Researcher: The starting design is an 80-residue minibinder against a Hikeshi-like domain-containing protein from leotiomyceta, possibly a single domain of it.

Target: MPRTIYLAVLSRGTQPAHYAVYIPTGDTGDVGKLIHVTGNPAQGFFLEFRRNYDFEAPPTKLPTDSPSASGRSDTVGNKEIGDTIARDRFESVATTVQPPGRSPNPFDPSAPNCQNWLLDYIEKLVAEGYVPNSAISVVRNAPKVL

Starting design: GPNDTEEQVMGRAEAAARVAIRLGFATNEKSAANYLARVYKHYRALPRRRFKRALAEEMSSVFGPVPDDQVEELVRALMN

How does the binder sit?

Modeller: It lies across target loops. Binder helices 2 and 3 meet the target's Thr14 and Gln15, while binder Phe25, Ala26, Ser31, Ala32, Tyr35, Val62 and Phe63 surround the target's Phe107. All structures and binding outcomes here are predicted, not measured.

Researcher: Each step alters the best design so far. What does the binder swap Arg38→Leu do?

Modeller: Predicted affinity is lower. Arg38, on helix 2, hydrogen-bonds to target Thr14, including its backbone. The variant cannot be placed reliably, but leucine's side chain cannot make those bonds, which probably explains the drop.

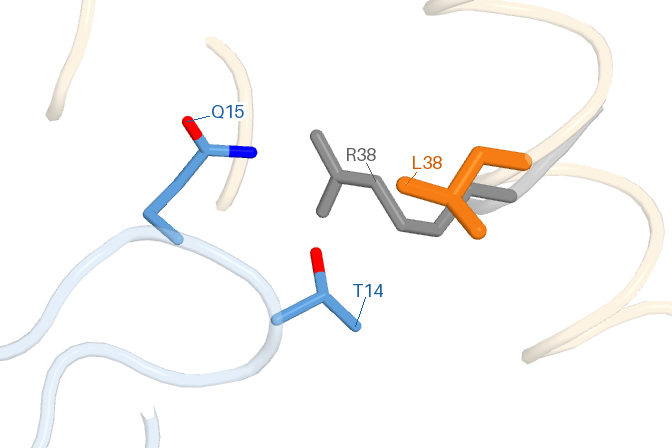
Arg38→Leu beside target Thr14 and Gln15, with the old side chain gray, the new one orange and target residues blue. In every panel, a dashed line is a polar contact in that particular model; the text goes by what most predictions agree on, which may be fewer bonds.

Researcher: And Thr27→Ile, in a binder loop?

Modeller: It is predicted to be harmless. A hydrogen bond to target Asn105 gives way to packing on the same residue, apparently an even trade. Thr27 stays.

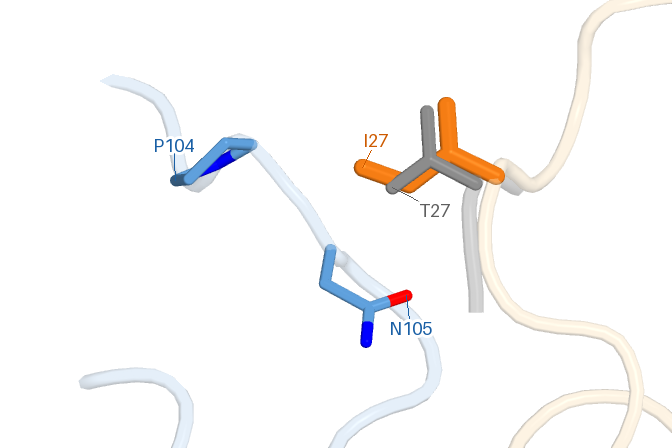
Thr27→Ile near target Pro104 and Asn105.

Researcher: What about Phe63→Gly, on helix 3?

Modeller: It comes out far behind in the prediction. Phe63 rests against target Ala42, Pro106 and Phe107, and its backbone bonds to target Gln43. The variant's position is uncertain, but removing the ring likely hollows out this hydrophobic cluster.

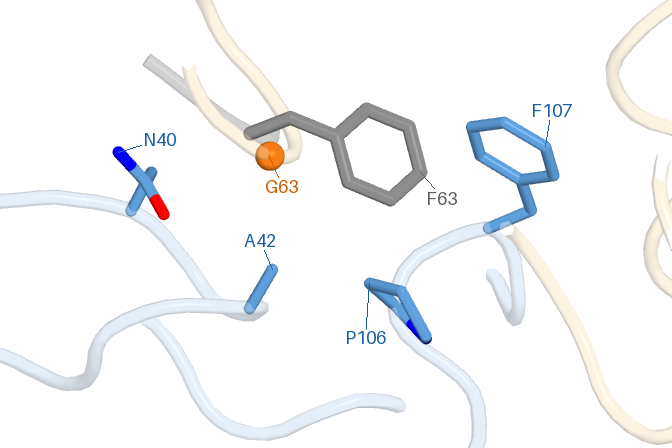
Phe63→Gly with target Asn40, Ala42, Pro106 and Phe107.

Researcher: How does Glu58→Gln fare on that helix?

Modeller: It is inferior by the score. Glu58 hydrogen-bonds to target Thr14 and Gln15. No dependable pose emerges, though a neutral amide may accept those bonds less well than a carboxylate.

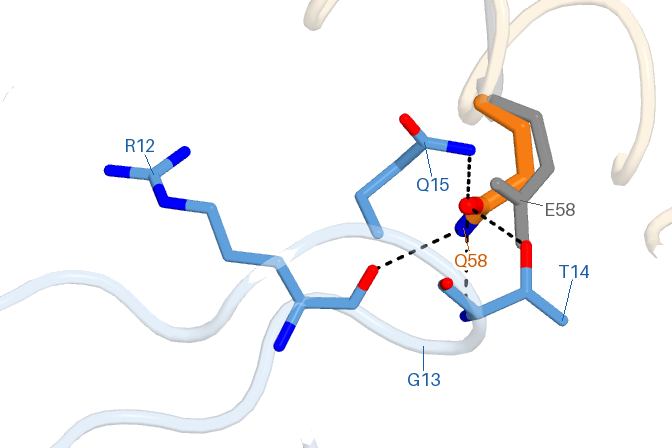
Glu58→Gln beside target Arg12 through Gln15.

Researcher: And Tyr43→Lys, on helix 2?

Modeller: Predicted affinity is much lower. Tyr43 packs against target Thr14, whereas lysine's contacts are unresolved. Another positive charge on the helix carrying Arg38 may be unwelcome.

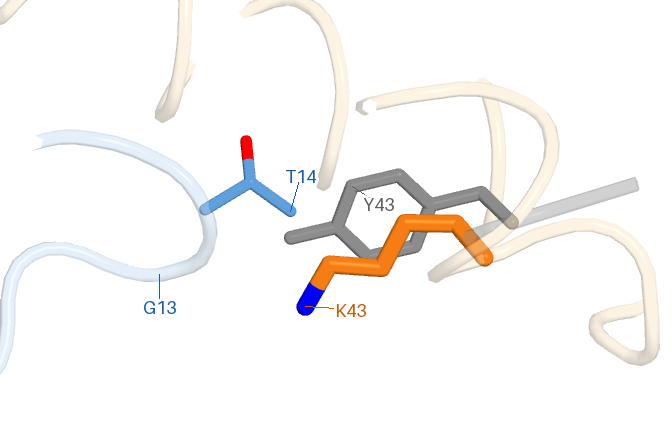
Tyr43→Lys near target Gly13 and Thr14.

Researcher: What happens with Phe63→Tyr?

Modeller: That swap is predicted to be harmful. The ring survives, but its added hydroxyl may fit poorly among the target's nonpolar Ala42, Pro106 and Phe107. The modelled complex is too uncertain to confirm this.

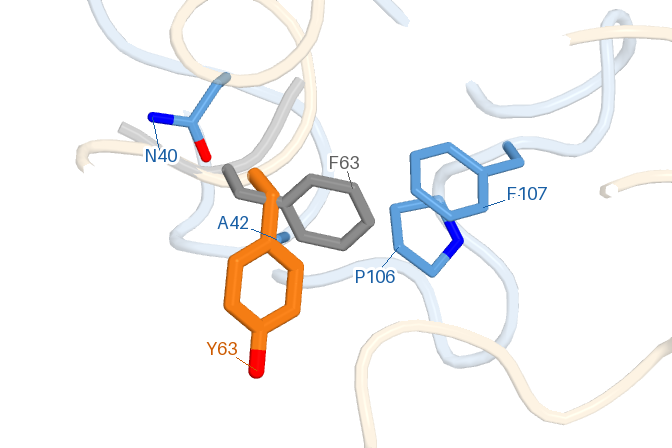
Phe63→Tyr with target Asn40, Ala42, Pro106 and Phe107.

Researcher: And His42→Gln, on helix 2?

Modeller: By the score, it is far inferior. His42 lies against target Thr14, and a flexible amide may be a poor substitute for its flat ring. Where the variant sits is unclear.

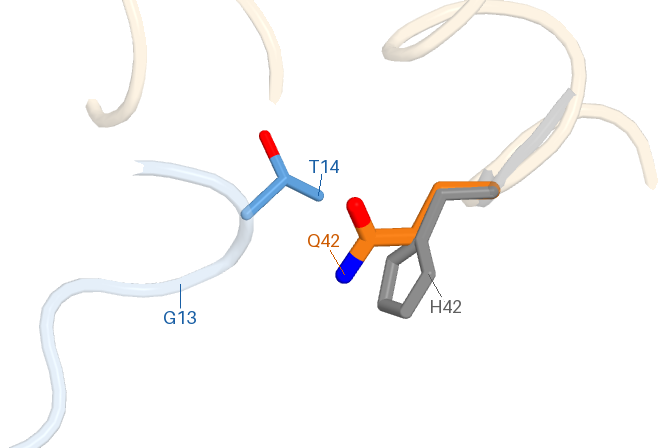
His42→Gln, laid onto the earlier design's pose, near target Gly13 and Thr14.

Researcher: What of Gly64→Asn, in the loop after helix 3?

Modeller: It falls far behind in the prediction. Gly64 only grazes target Asn40 and Gln43, and the variant has no trustworthy placement, so contacts don't explain this. Perhaps the loop needs glycine's backbone freedom.

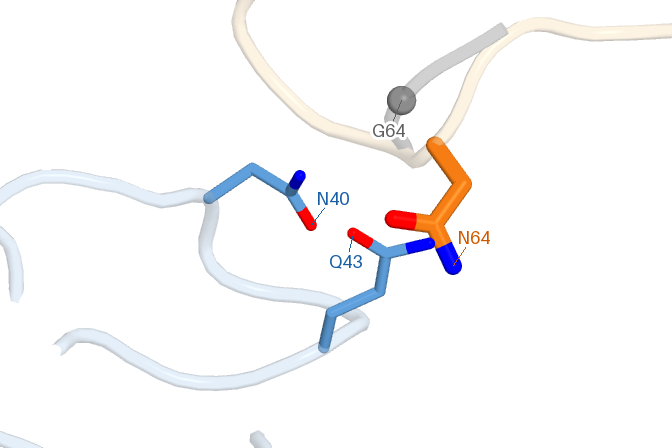
Gly64→Asn, laid onto the earlier design's pose, near target Asn40 and Gln43.

Researcher: And the loop swap Ala26→Phe?

Modeller: It is predicted to be very harmful. Ala26 sits against target Phe107, where a bulky ring probably lacks room, although the new arrangement is uncertain. The start remains the best design so far.

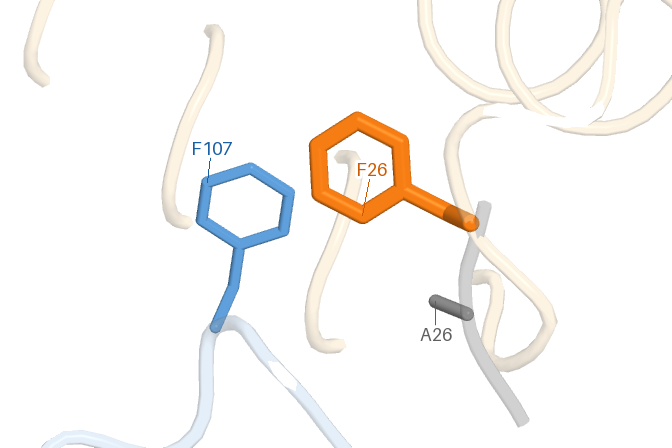
Ala26→Phe beside target Phe107.

Researcher: What does Ser61→Phe do on helix 3?

Modeller: Predicted affinity is much higher. Serine packs against target Gln15, while phenylalanine reaches target Arg12 as well, plausibly burying more surface against both long side chains. Binder Thr27 loses its bond to target Asn105, and binder Val62 its contact with target Phe107, yet this becomes the best design so far.

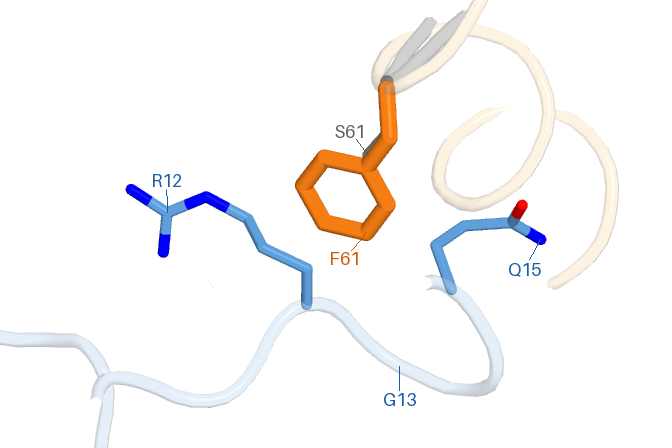
Ser61→Phe with target Arg12, Gly13 and Gln15.

Researcher: From there, what about Phe61→Asn?

Modeller: It is far inferior by the score. Asparagine touches target Arg12 and bonds to its backbone, and binder Val62 regains target Phe107, but position 61 loses target Gln15. Broad packing seems to outweigh the new bond.

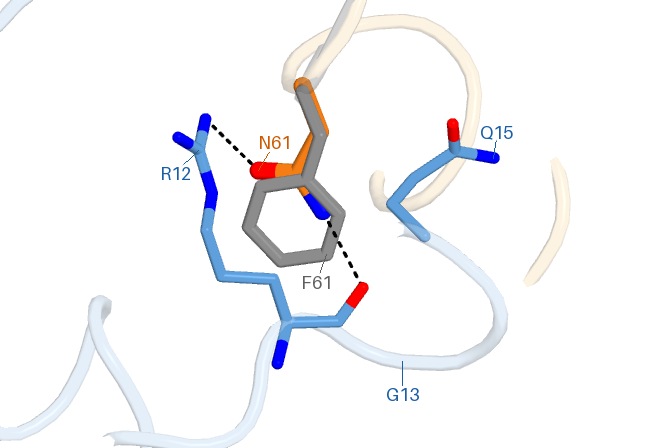
Phe61→Asn with target Arg12, Gly13 and Gln15.

Researcher: And Ala20→Met, on helix 1?

Modeller: The prediction puts it behind. Methionine packs against target Phe107, which alanine scarcely reaches, and binder Val62 gains target Gln15 and Phe107. However, binder Phe25 loses target Phe107, binder Tyr43 loses target Thr14, and binder Glu58 loses its bond to target Gln15. The bulk seems to shift the interface.

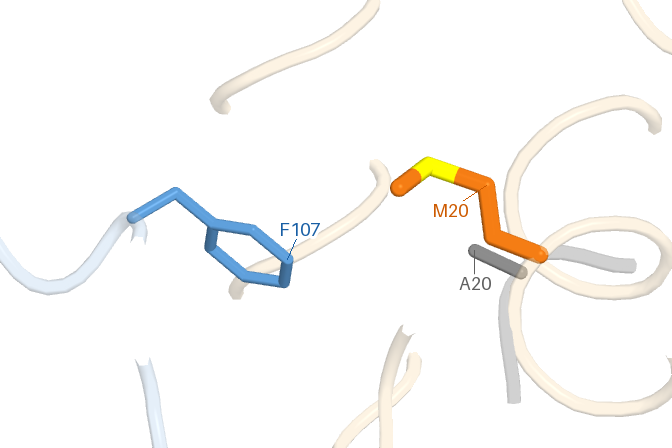
Ala20→Met beside target Phe107.

Researcher: How about Phe61→His?

Modeller: Predicted affinity is lower. Histidine still meets target Arg12 and Gln15, so the contacts alone don't explain it. Its smaller, more polar ring may cover them less effectively.

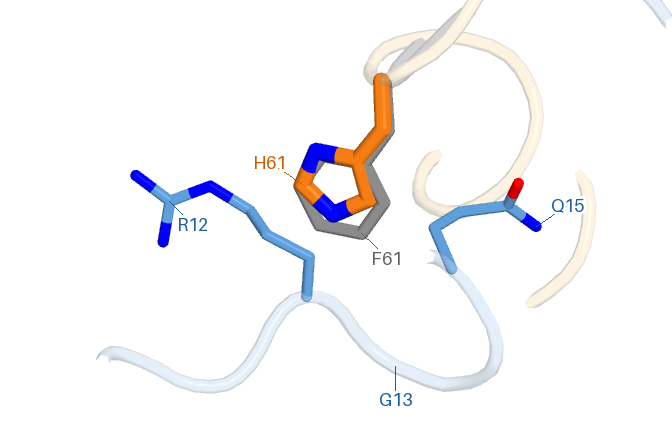
Phe61→His with target Arg12, Gly13 and Gln15.

Researcher: What does Glu58→Gln do with Phe61 present?

Modeller: Again it is predicted to be harmful. Glutamine keeps the bonds to target Thr14 but loses target Gly13 and Gln15, and binder Arg38 stops bonding to Thr14. The negative charge may help position that arginine.

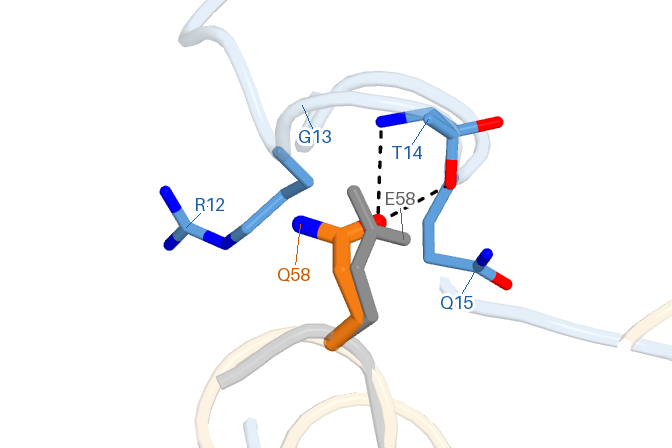
Glu58→Gln beside target Arg12 through Gln15.

Researcher: And Glu58→Gly?

Modeller: That comes out far behind in the prediction. Glycine merely brushes target Gln15, and binder Arg38 loses part of its bonding to target Thr14. Removing the side chain probably dismantles this polar network and may loosen the helix.

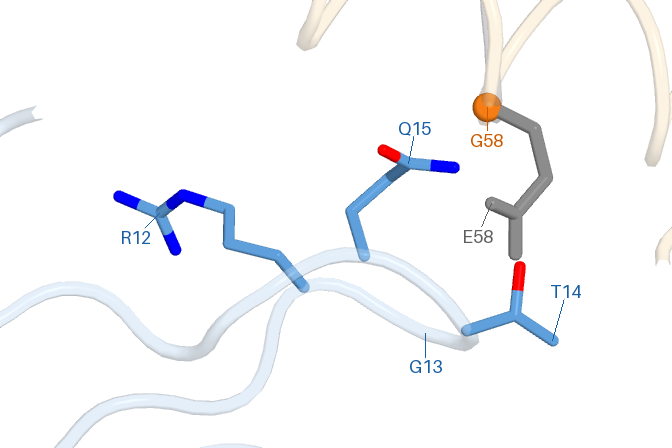
Glu58→Gly beside target Arg12 through Gln15.

Researcher: What about Ala32→Asp, on helix 2?

Modeller: Predicted affinity is sharply lower. Both side chains touch target Phe107, which loses binder Phe25 and regains binder Val62. Burying a charge against that nonpolar ring is the likely cost.

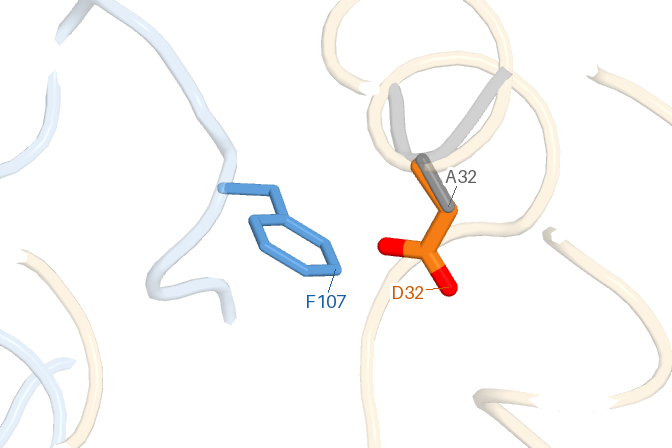
Ala32→Asp beside target Phe107.

Researcher: And Tyr35→Trp, on the same helix?

Modeller: It is superior by the score. In the best design so far, Tyr35 packs against target Gln15 and Phe107 without a hydrogen bond. Tryptophan keeps both contacts and bonds to Gln15, so its broad ring with an NH donor seems to suit this mixed surface. Trp35 is carried forward with Phe61.

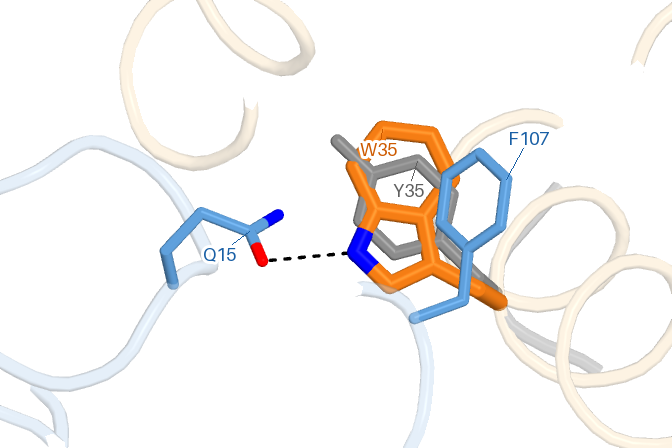
Tyr35→Trp with target Gln15 and Phe107.

Researcher: How does Tyr43→Thr compare?

Modeller: It comes out about level in the prediction. Threonine makes no consistent target contact, suggesting that tyrosine's packing on target Thr14 is dispensable here, and that the earlier penalty may have come from lysine itself. Tyr43 stays.

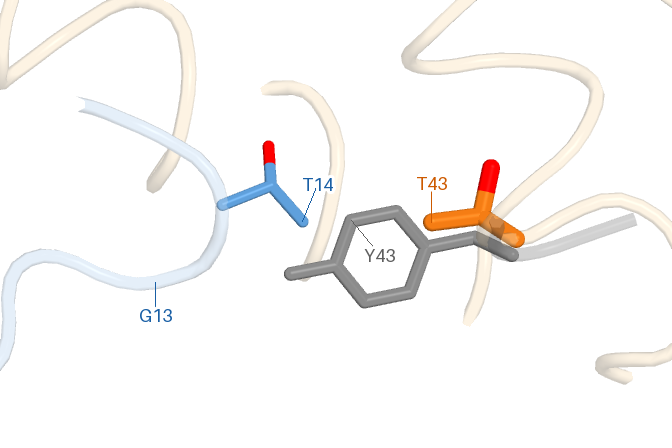
Tyr43→Thr near target Gly13 and Thr14.

Researcher: And Glu58→Leu?

Modeller: It is predicted to be very harmful. Leucine only leans on target Gln15, and the bonds to target Thr14 vanish from both this position and binder Arg38. Nonpolar packing apparently cannot replace them.

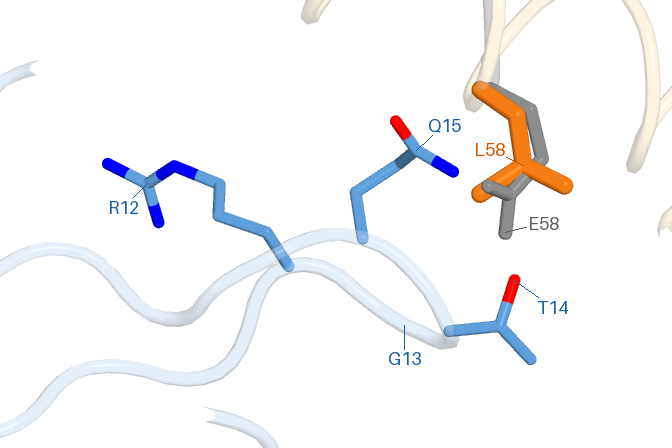
Glu58→Leu beside target Arg12 through Gln15.

Researcher: Which design is best overall?

Modeller: The one carrying Tyr35→Trp + Ser61→Phe. Its predicted affinity is far higher than the start's, and its interface is modelled with confidence.

Final design: GPNDTEEQVMGRAEAAARVAIRLGFATNEKSAANWLARVYKHYRALPRRRFKRALAEEMSFVFGPVPDDQVEELVRALMN

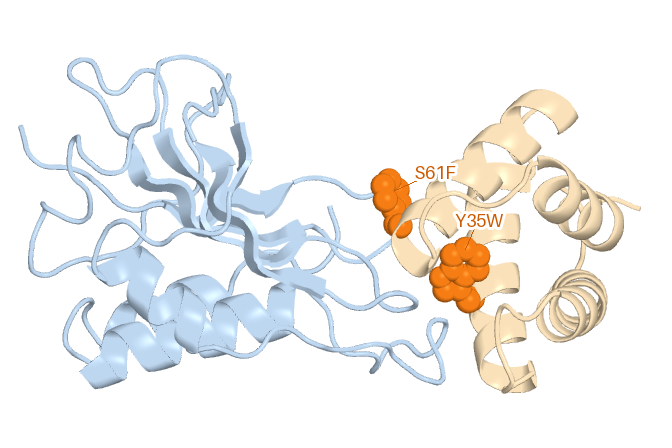
The final complex, target pale blue and binder pale orange, with binder Trp35 and Phe61 as orange spheres.

Researcher: So what does this target want from a binder?

Modeller: The predictions favor a close-fitting, largely nonpolar pocket around target Phe107, with small alanines at binder positions 20, 26 and 32, phenylalanine at 63 and tryptophan at 35. They also favor phenylalanine at 61, spanning target Arg12 and Gln15. Around target Thr14 they prefer polar partners: binder Glu58 and Arg38 for hydrogen bonds, and His42 for packing. Binder position 64 does better as glycine than asparagine, while 27 tolerates isoleucine and 43 threonine.

They argue against bulk at 20 or 26, aspartate at 32, lysine at 43, smaller or more polar side chains at 61 or 63, and giving up the carboxylate at 58.